# Reading the interface of a minibinder for Atg27

The target is the MRH domain of autophagy-related protein 27 from Candida glabrata.

Target sequence: LNCKNHNVLSNYNVANKDILLKNELDTPPSKTSEMWYLAPCEDGSRRQRPSECSSDDLMCAIRHVKVDGSDHLTQKLDVHKSAKYEVEEVESGGFDIRFLGVKWGSNTIDATLSYSCDTNLKTDELVTTIWNSEYVLIEMSGPSGCKR

Starting binder: MTEEDKEYKLSSKWIIEKNSVLSDEEKIEFLEKLYELWQEENPGKEPPEFWKEVLEFIKELKEKLAQ

Here is the predicted structure of the unmutated complex.
Amino acid sequence: LNCKNHNVLSNYNVANKDILLKNELDTPPSKTSEMWYLAPCEDGSRRQRPSECSSDDLMCAIRHVKVDGSDHLTQKLDVHKSAKYEVEEVESGGFDIRFLGVKWGSNTIDATLSYSCDTNLKTDELVTTIWNSEYVLIEMSGPSGCKR
Amino acid sequence: MTEEDKEYKLSSKWIIEKNSVLSDEEKIEFLEKLYELWQEENPGKEPPEFWKEVLEFIKELKEKLAQ
Repeated sequence: LNCKNHNVLSNYNVANKDILLKNELDTPPSKTSEMWYLAPCEDGSRRQRPSECSSDDLMCAIRHVKVDGSDHLTQKLDVHKSAKYEVEEVESGGFDIRFLGVKWGSNTIDATLSYSCDTNLKTDELVTTIWNSEYVLIEMSGPSGCKR
Repeated sequence: MTEEDKEYKLSSKWIIEKNSVLSDEEKIEFLEKLYELWQEENPGKEPPEFWKEVLEFIKELKEKLAQ
């Protein structure tokens, strides 16, 4: 997204470096790790991504499951820089970016980044993720959701 | 459902879901490994319903690969 020239996003200081969010789930006998690489603005820095992710993607989300020494990528969400999108300000503060028609395995879904304002945080932090076959929602709280 | 049963159900979920990028062969391998681990912890026990569903899923994948 061109955040500087977007009529909504230009009112925010959206982070222009990858926000790296990691969630580890201790689900014996497996261990599940989820990693999100989020740089929705086109001038964002995306250099430190793993090989599963491209710097051409605005967002890359990966899930690995490890069982008895076998570790495999089980889910991957790529939001390419050409993806269609909608931006909507949230009445309670912040904004949502909804990417339309994103490939999620054999399905086509919408993927939403939700930014809430929290002036007490130095960087955006993960609040909630929902990853299912029908939609993807990533909720964050921090400075990016704070209007200028 | 026991807490252990919930953990196995969650572990198998990521593998079974339509958004999985695993091949059919990889899905069989992981699910059979999970079942073996469950059996080791629960010797002689009848598999609960979710394992019956997982075993049927494995059977369907094997039939697909045999075609």

Every structure and binding outcome here is a computed prediction, and none comes from an experiment.

## The helices and their connecting loop

What does Trp14→Tyr do to the binder's first helix, where tryptophan lies against target Thr32, Arg63 and Val65 and hydrogen-bonds to Thr32? Predicted binding is probably weaker, so the start remains the best design so far. Tyrosine keeps the packing and a backbone hydrogen bond to target Gln75, but loses the bond to Thr32, which may account for the difference.

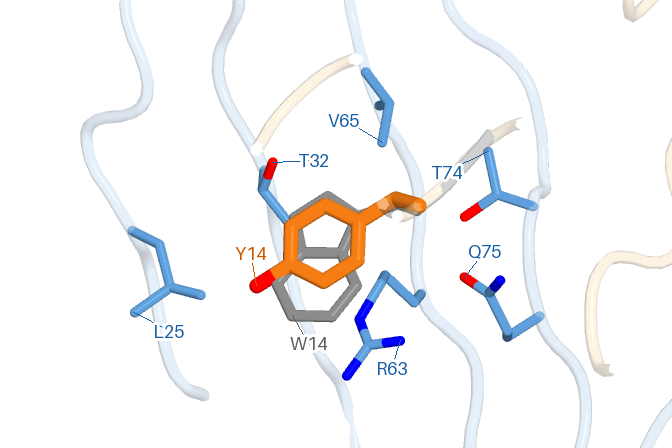
Trp14→Tyr, with the old side chain gray, the new one orange, and target residues including Thr32, Arg63 and Val65 blue. Dashes in these pictures mark polar contacts in a single prediction; some don't hold up in repeat predictions, and the text doesn't count them.

Binder Leu10 touches target Thr27, Asn19 hydrogen-bonds to target Gln75, and Lys33 forms a salt bridge with target Asp68, so how does Leu10→His/Asn19→Trp/Lys33→Arg fare? This mutant is far inferior by the score. It cannot be placed reliably on the target, and no single edit can be blamed.

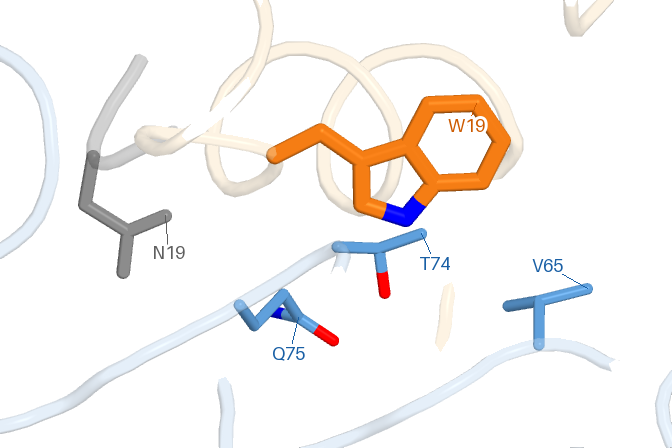
Asn19→Trp near target Val65, Thr74 and Gln75, with the old binder laid onto the new pose.

What about Phe30→Leu in the second helix, where the ring rests on target Val67, Ser70 and His72? Predicted binding is stronger, and this becomes the best design so far. Leucine still reaches Val67 and His72, while the binder shifts so that its Trp51 meets target Pro29 and its Tyr8 leaves it. The smaller side chain may let the helices settle more comfortably.

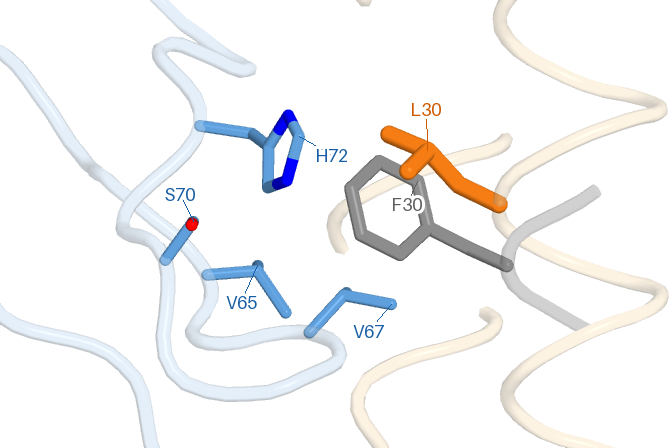
Phe30→Leu beside target Val65, Val67, Ser70 and His72.

## The first helix and the loop beyond it

With Leu30 carried forward, binder Glu4 lies against target Ile130, so what follows from reversing its charge with Glu4→Arg? The edit is expected to hurt, and no dependable pose emerges. One possibility is that a positive charge is less suitable near a helix's amino terminus, but there are no contacts to explain the result.

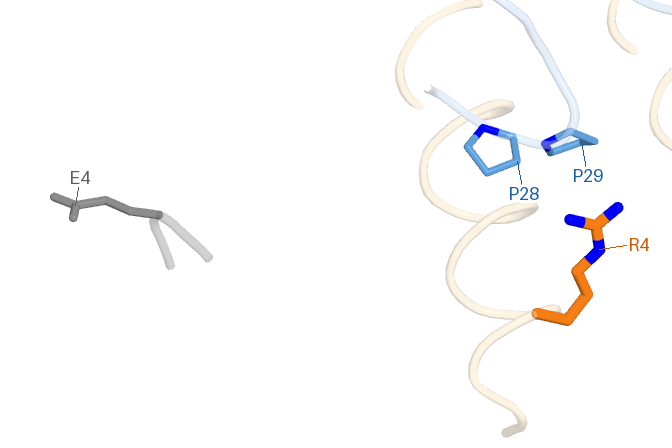
Glu4→Arg with target Pro28 and Pro29, the old binder overlaid on the new pose.

How does Glu7→Asn fare, replacing a glutamate that only grazes target Asn132? It is far superior by the score and gives the best design so far. The binder shifts and Asn7 settles against target Thr27 and Pro28. Binder Tyr8 regains target Pro29, and Ser11 its hydrogen bond to target Ser30, suggesting that a neutral side chain helps seat this helix.

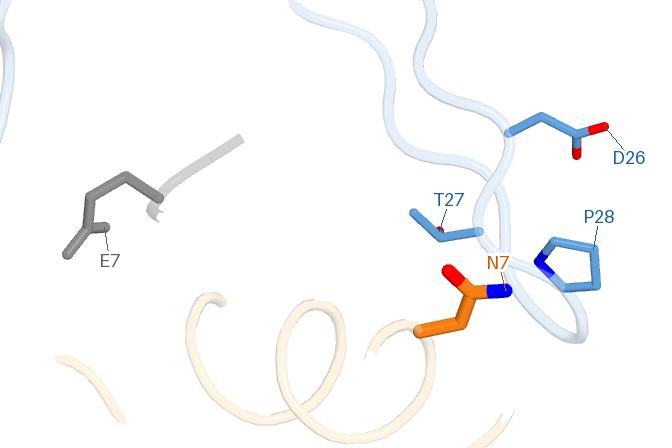
Glu7→Asn beside target Asp26, Thr27 and Pro28, the old binder overlaid on the new pose.

What happens with Glu17→His/Asn19→Tyr/Leu37→Arg, where the glutamate brushes target Gln75, the asparagine hydrogen-bonds to it, and the leucine touches target Pro29? Predicted binding is much weaker. His17 reaches target Trp104, Asn107 and Ser133, and Arg37 pairs with target Asp68, but Tyr19 trades the Gln75 bond for contact with target Thr74. The pose shifts and binder Asn7 loses its packing, so the new contacts may come at the expense of more useful ones.

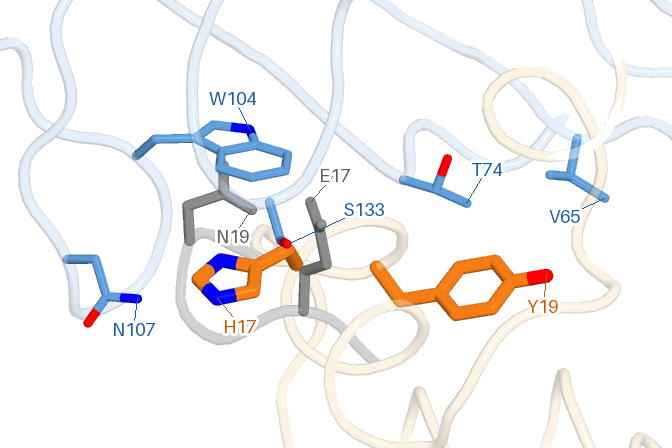
Asn19→Tyr and Glu17→His near target Thr74, Trp104 and Asn107, the old binder overlaid on the new pose.

Binder Asn7 rests on target Thr27 and Pro28, Ser11 bonds to target Ser30, and Lys18 skims target Gly105 and Ser106, so what does Asn7→Ser/Ser11→Val/Lys18→Gln change? Predicted binding is about the same, and the edits are not kept. Ser7 hydrogen-bonds to the backbone of Thr27 and Pro28, Val11 touches Thr27, and Gln18 bonds to Ser106. These gains may simply offset the lost Ser30 bond and the cost of taking polar groups out of water.

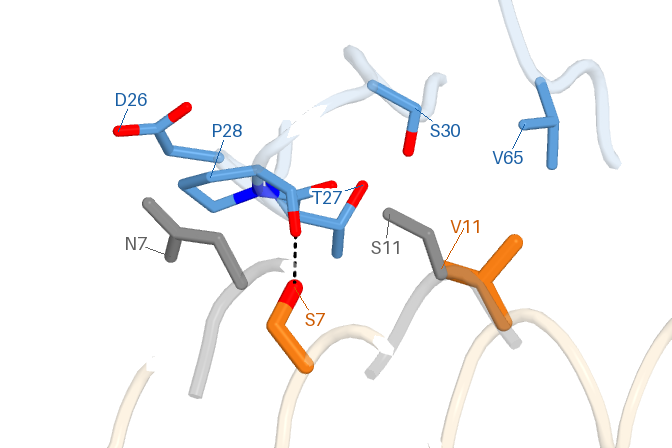
Asn7→Ser and Ser11→Val beside target Thr27, Pro28 and Ser30.

And Asn7→Tyr/Ser11→Val/Leu30→Ile, which alters the same two first-helix contacts along with the leucine lying on target Val67 and His72? This mutant is superior by the score, and all three edits enter the best design so far. Tyr7 covers target Thr27 and Pro28, Val11 makes only glancing contact, and Ile30 retains His72. Binder Lys18 and Asn19 gain hydrogen bonds to target Ser106 and Asn132, respectively. An aromatic ring suits a proline surface, though this mutant alone cannot apportion the credit.

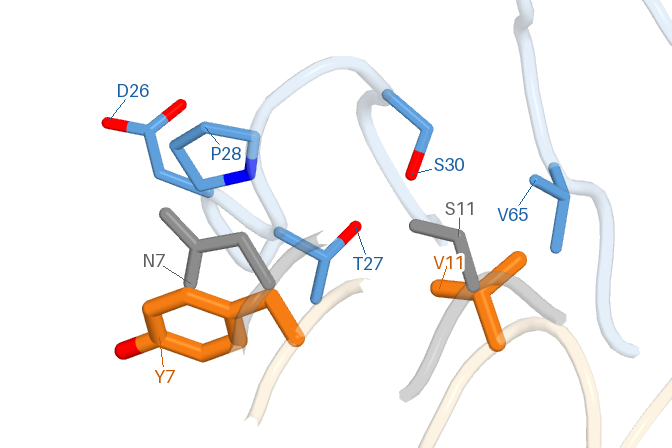
Asn7→Tyr and Ser11→Val beside target Thr27, Pro28, Ser30 and Val65.

## The target's strand at Thr74 and its proline loop

What does Leu22→Ser do in the binder's loop, where leucine leans on target Thr74? It is expected to hurt greatly. Serine hydrogen-bonds to the backbone of target Leu73, but binder Trp14 and Lys18 each lose a backbone hydrogen bond to the target. Leucine's nonpolar bulk may hold this whole stretch in position.

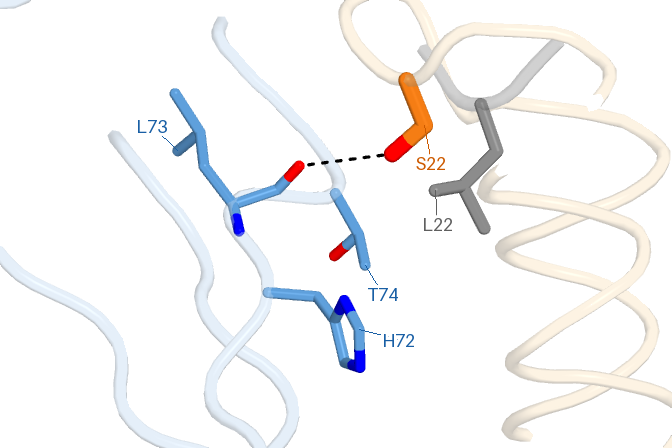
Leu22→Ser beside target His72, Leu73 and Thr74.

With Val11 and Ile30 in place, what if Tyr7→Asn takes the ring off target Thr27 and Pro28? Predicted binding weakens, so tyrosine stays. Asparagine touches Thr27 and bonds to the Pro28 backbone, while binder Leu34 and Leu37 lose target Pro29. This isolates a contribution from tyrosine, perhaps through broader packing that positions both helices.

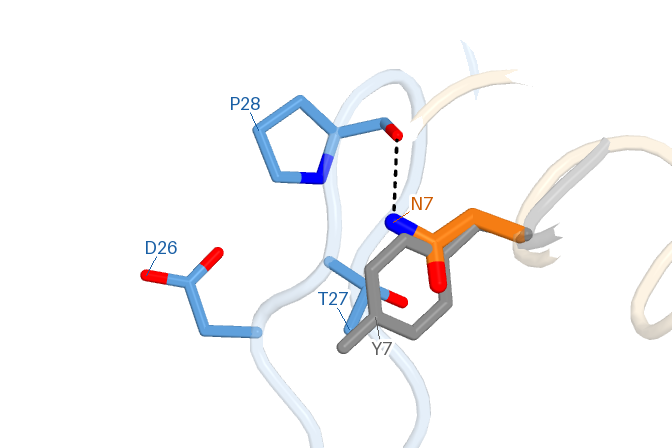
Tyr7→Asn beside target Asp26, Thr27 and Pro28.

How does that edit fare within Tyr7→Asn/Asn19→Lys/Ile58→Val, given that Asn19 bonds to target Gln75 and the Asn132 backbone, while Ile58 in the third helix has no lasting target contact? The mutant is far inferior by the score. Asn7 keeps the packing on target Thr27 and Pro28, and Val58 makes no steady contact. Lys19 still touches target Trp104 and Ser133 but makes neither hydrogen bond. That loss plausibly adds to the cost, although an effect of Val58 on the fold cannot be excluded.

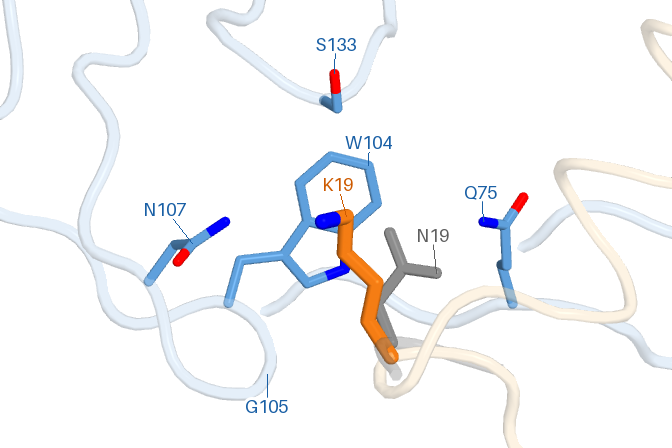
Asn19→Lys near target Gln75, Trp104 and Ser133, the old binder overlaid on the new pose.

What of Tyr7→Phe, which removes only the hydroxyl from the ring lying on target Thr27 and Pro28? Predicted binding is far weaker, and the binder's placement becomes uncertain. Since asparagine and serine can also sit here, a neutral polar group may matter. Yet tyrosine shows no hydrogen bond to the target, so its contacts do not explain the result.

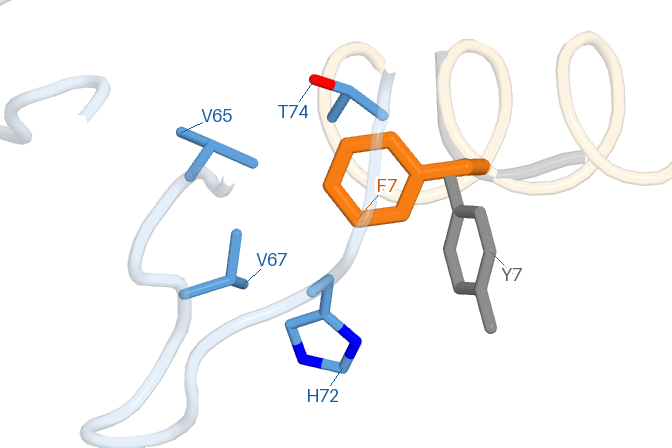
Tyr7→Phe with target Val65, Val67, His72 and Thr74, the old binder overlaid on the new pose.

Binder Val21 lies along target Leu73, Thr74 and Gln75 and pairs backbone to backbone with Thr74, so what does Val21→Thr do? The mutant is about level by the score, and valine stays. Threonine preserves the pairing and adds hydrogen bonds to the Leu73 and Thr74 backbone. The two residues share a small branched shape, which may matter more here than polarity.

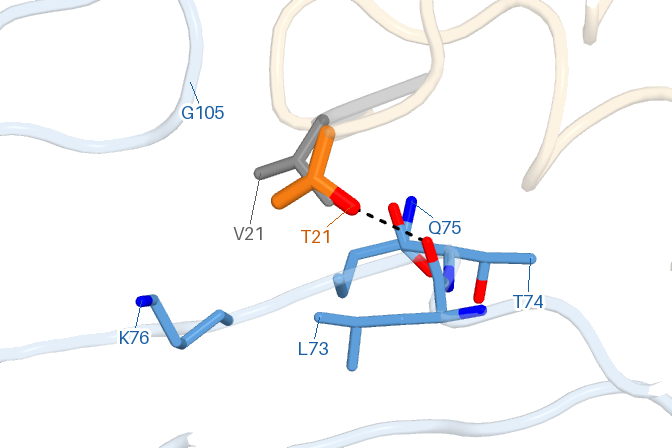
Val21→Thr beside target Leu73, Thr74, Gln75 and Lys76.

## The surface around target Pro29, Val67 and His72

What comes of Tyr8→Leu/Leu22→Ser/Leu34→Met, where Tyr8 touches target Pro29, Leu22 target Thr74, and Leu34 target Pro29 and Val67? Together the edits are expected to hurt severely, and they leave no trustworthy pose. Ser22 is costly on its own and could be enough, so the other two edits cannot be judged.

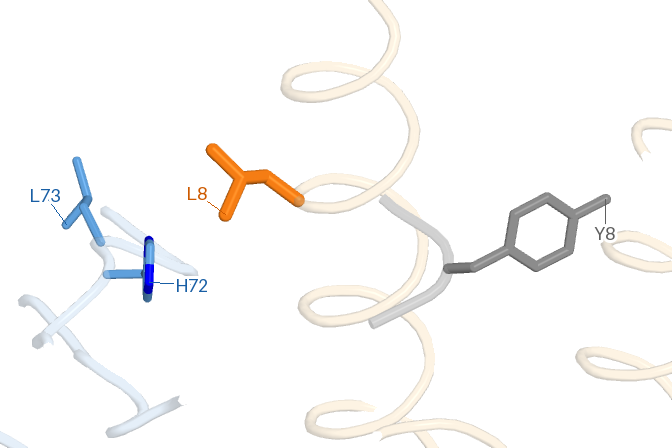
Tyr8→Leu with target His72 and Leu73, the old binder overlaid on the new pose.

How does Ile30→His fare, where isoleucine sits against target His72? By the score it is far inferior, with no well-defined placement. Phenylalanine, leucine and isoleucine all pack here, which suggests that histidine's polarity is more of a problem than its size.

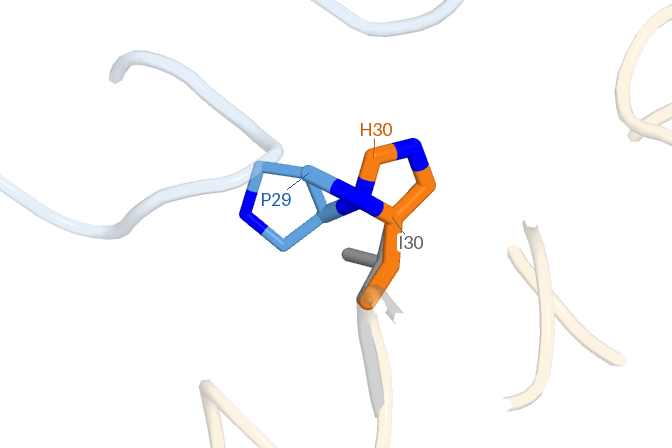
Ile30→His with target Pro29, the old binder overlaid on the new pose.

## The whole interface

The best design overall is the Asn7→Tyr/Ser11→Val/Leu30→Ile mutant, which differs from the start by Glu7→Tyr/Ser11→Val/Phe30→Ile. Its predicted binding is far stronger than the start's, and its interface is modelled with moderate confidence.

Its sequence: MTEEDKYYKLVSKWIIEKNSVLSDEEKIEILEKLYELWQEENPGKEPPEFWKEVLEFIKELKEKLAQ

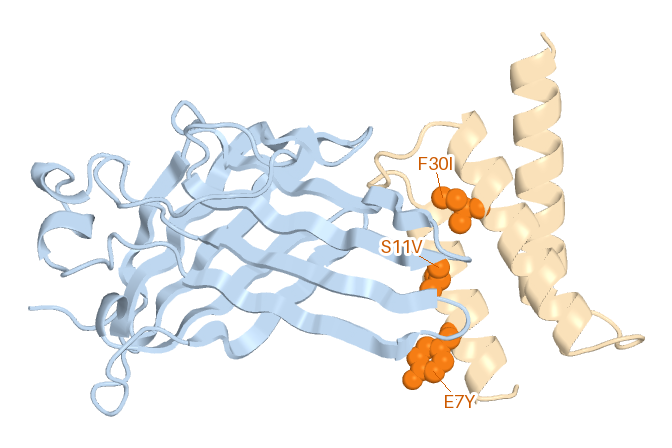
The final complex, with the target pale blue, the binder pale orange, and side chains that differ from the start as orange spheres.

So what does this target want? In the binder's first helix, the predictions favor tyrosine at position 7 against target Thr27 and Pro28, and probably tryptophan at 14 over target Thr32, Arg63 and Val65. In the loop, they favor leucine at 22 and accept either valine or threonine at 21 along target Thr74. Binder Asn19, bonded to target Gln75, looks worth keeping, although it is only ever replaced alongside other edits.

In the second helix, the predictions favor an aliphatic side chain at 30 against target His72. The best design also surrounds target Pro29 with binder Tyr8, Leu34 and Leu37, and pairs Lys33 with target Asp68, though none of these is tested alone.

The predictions argue against arginine at binder position 4, glutamate or phenylalanine at 7, serine at 22 and histidine at 30, and against giving up good packing just to gain a hydrogen bond.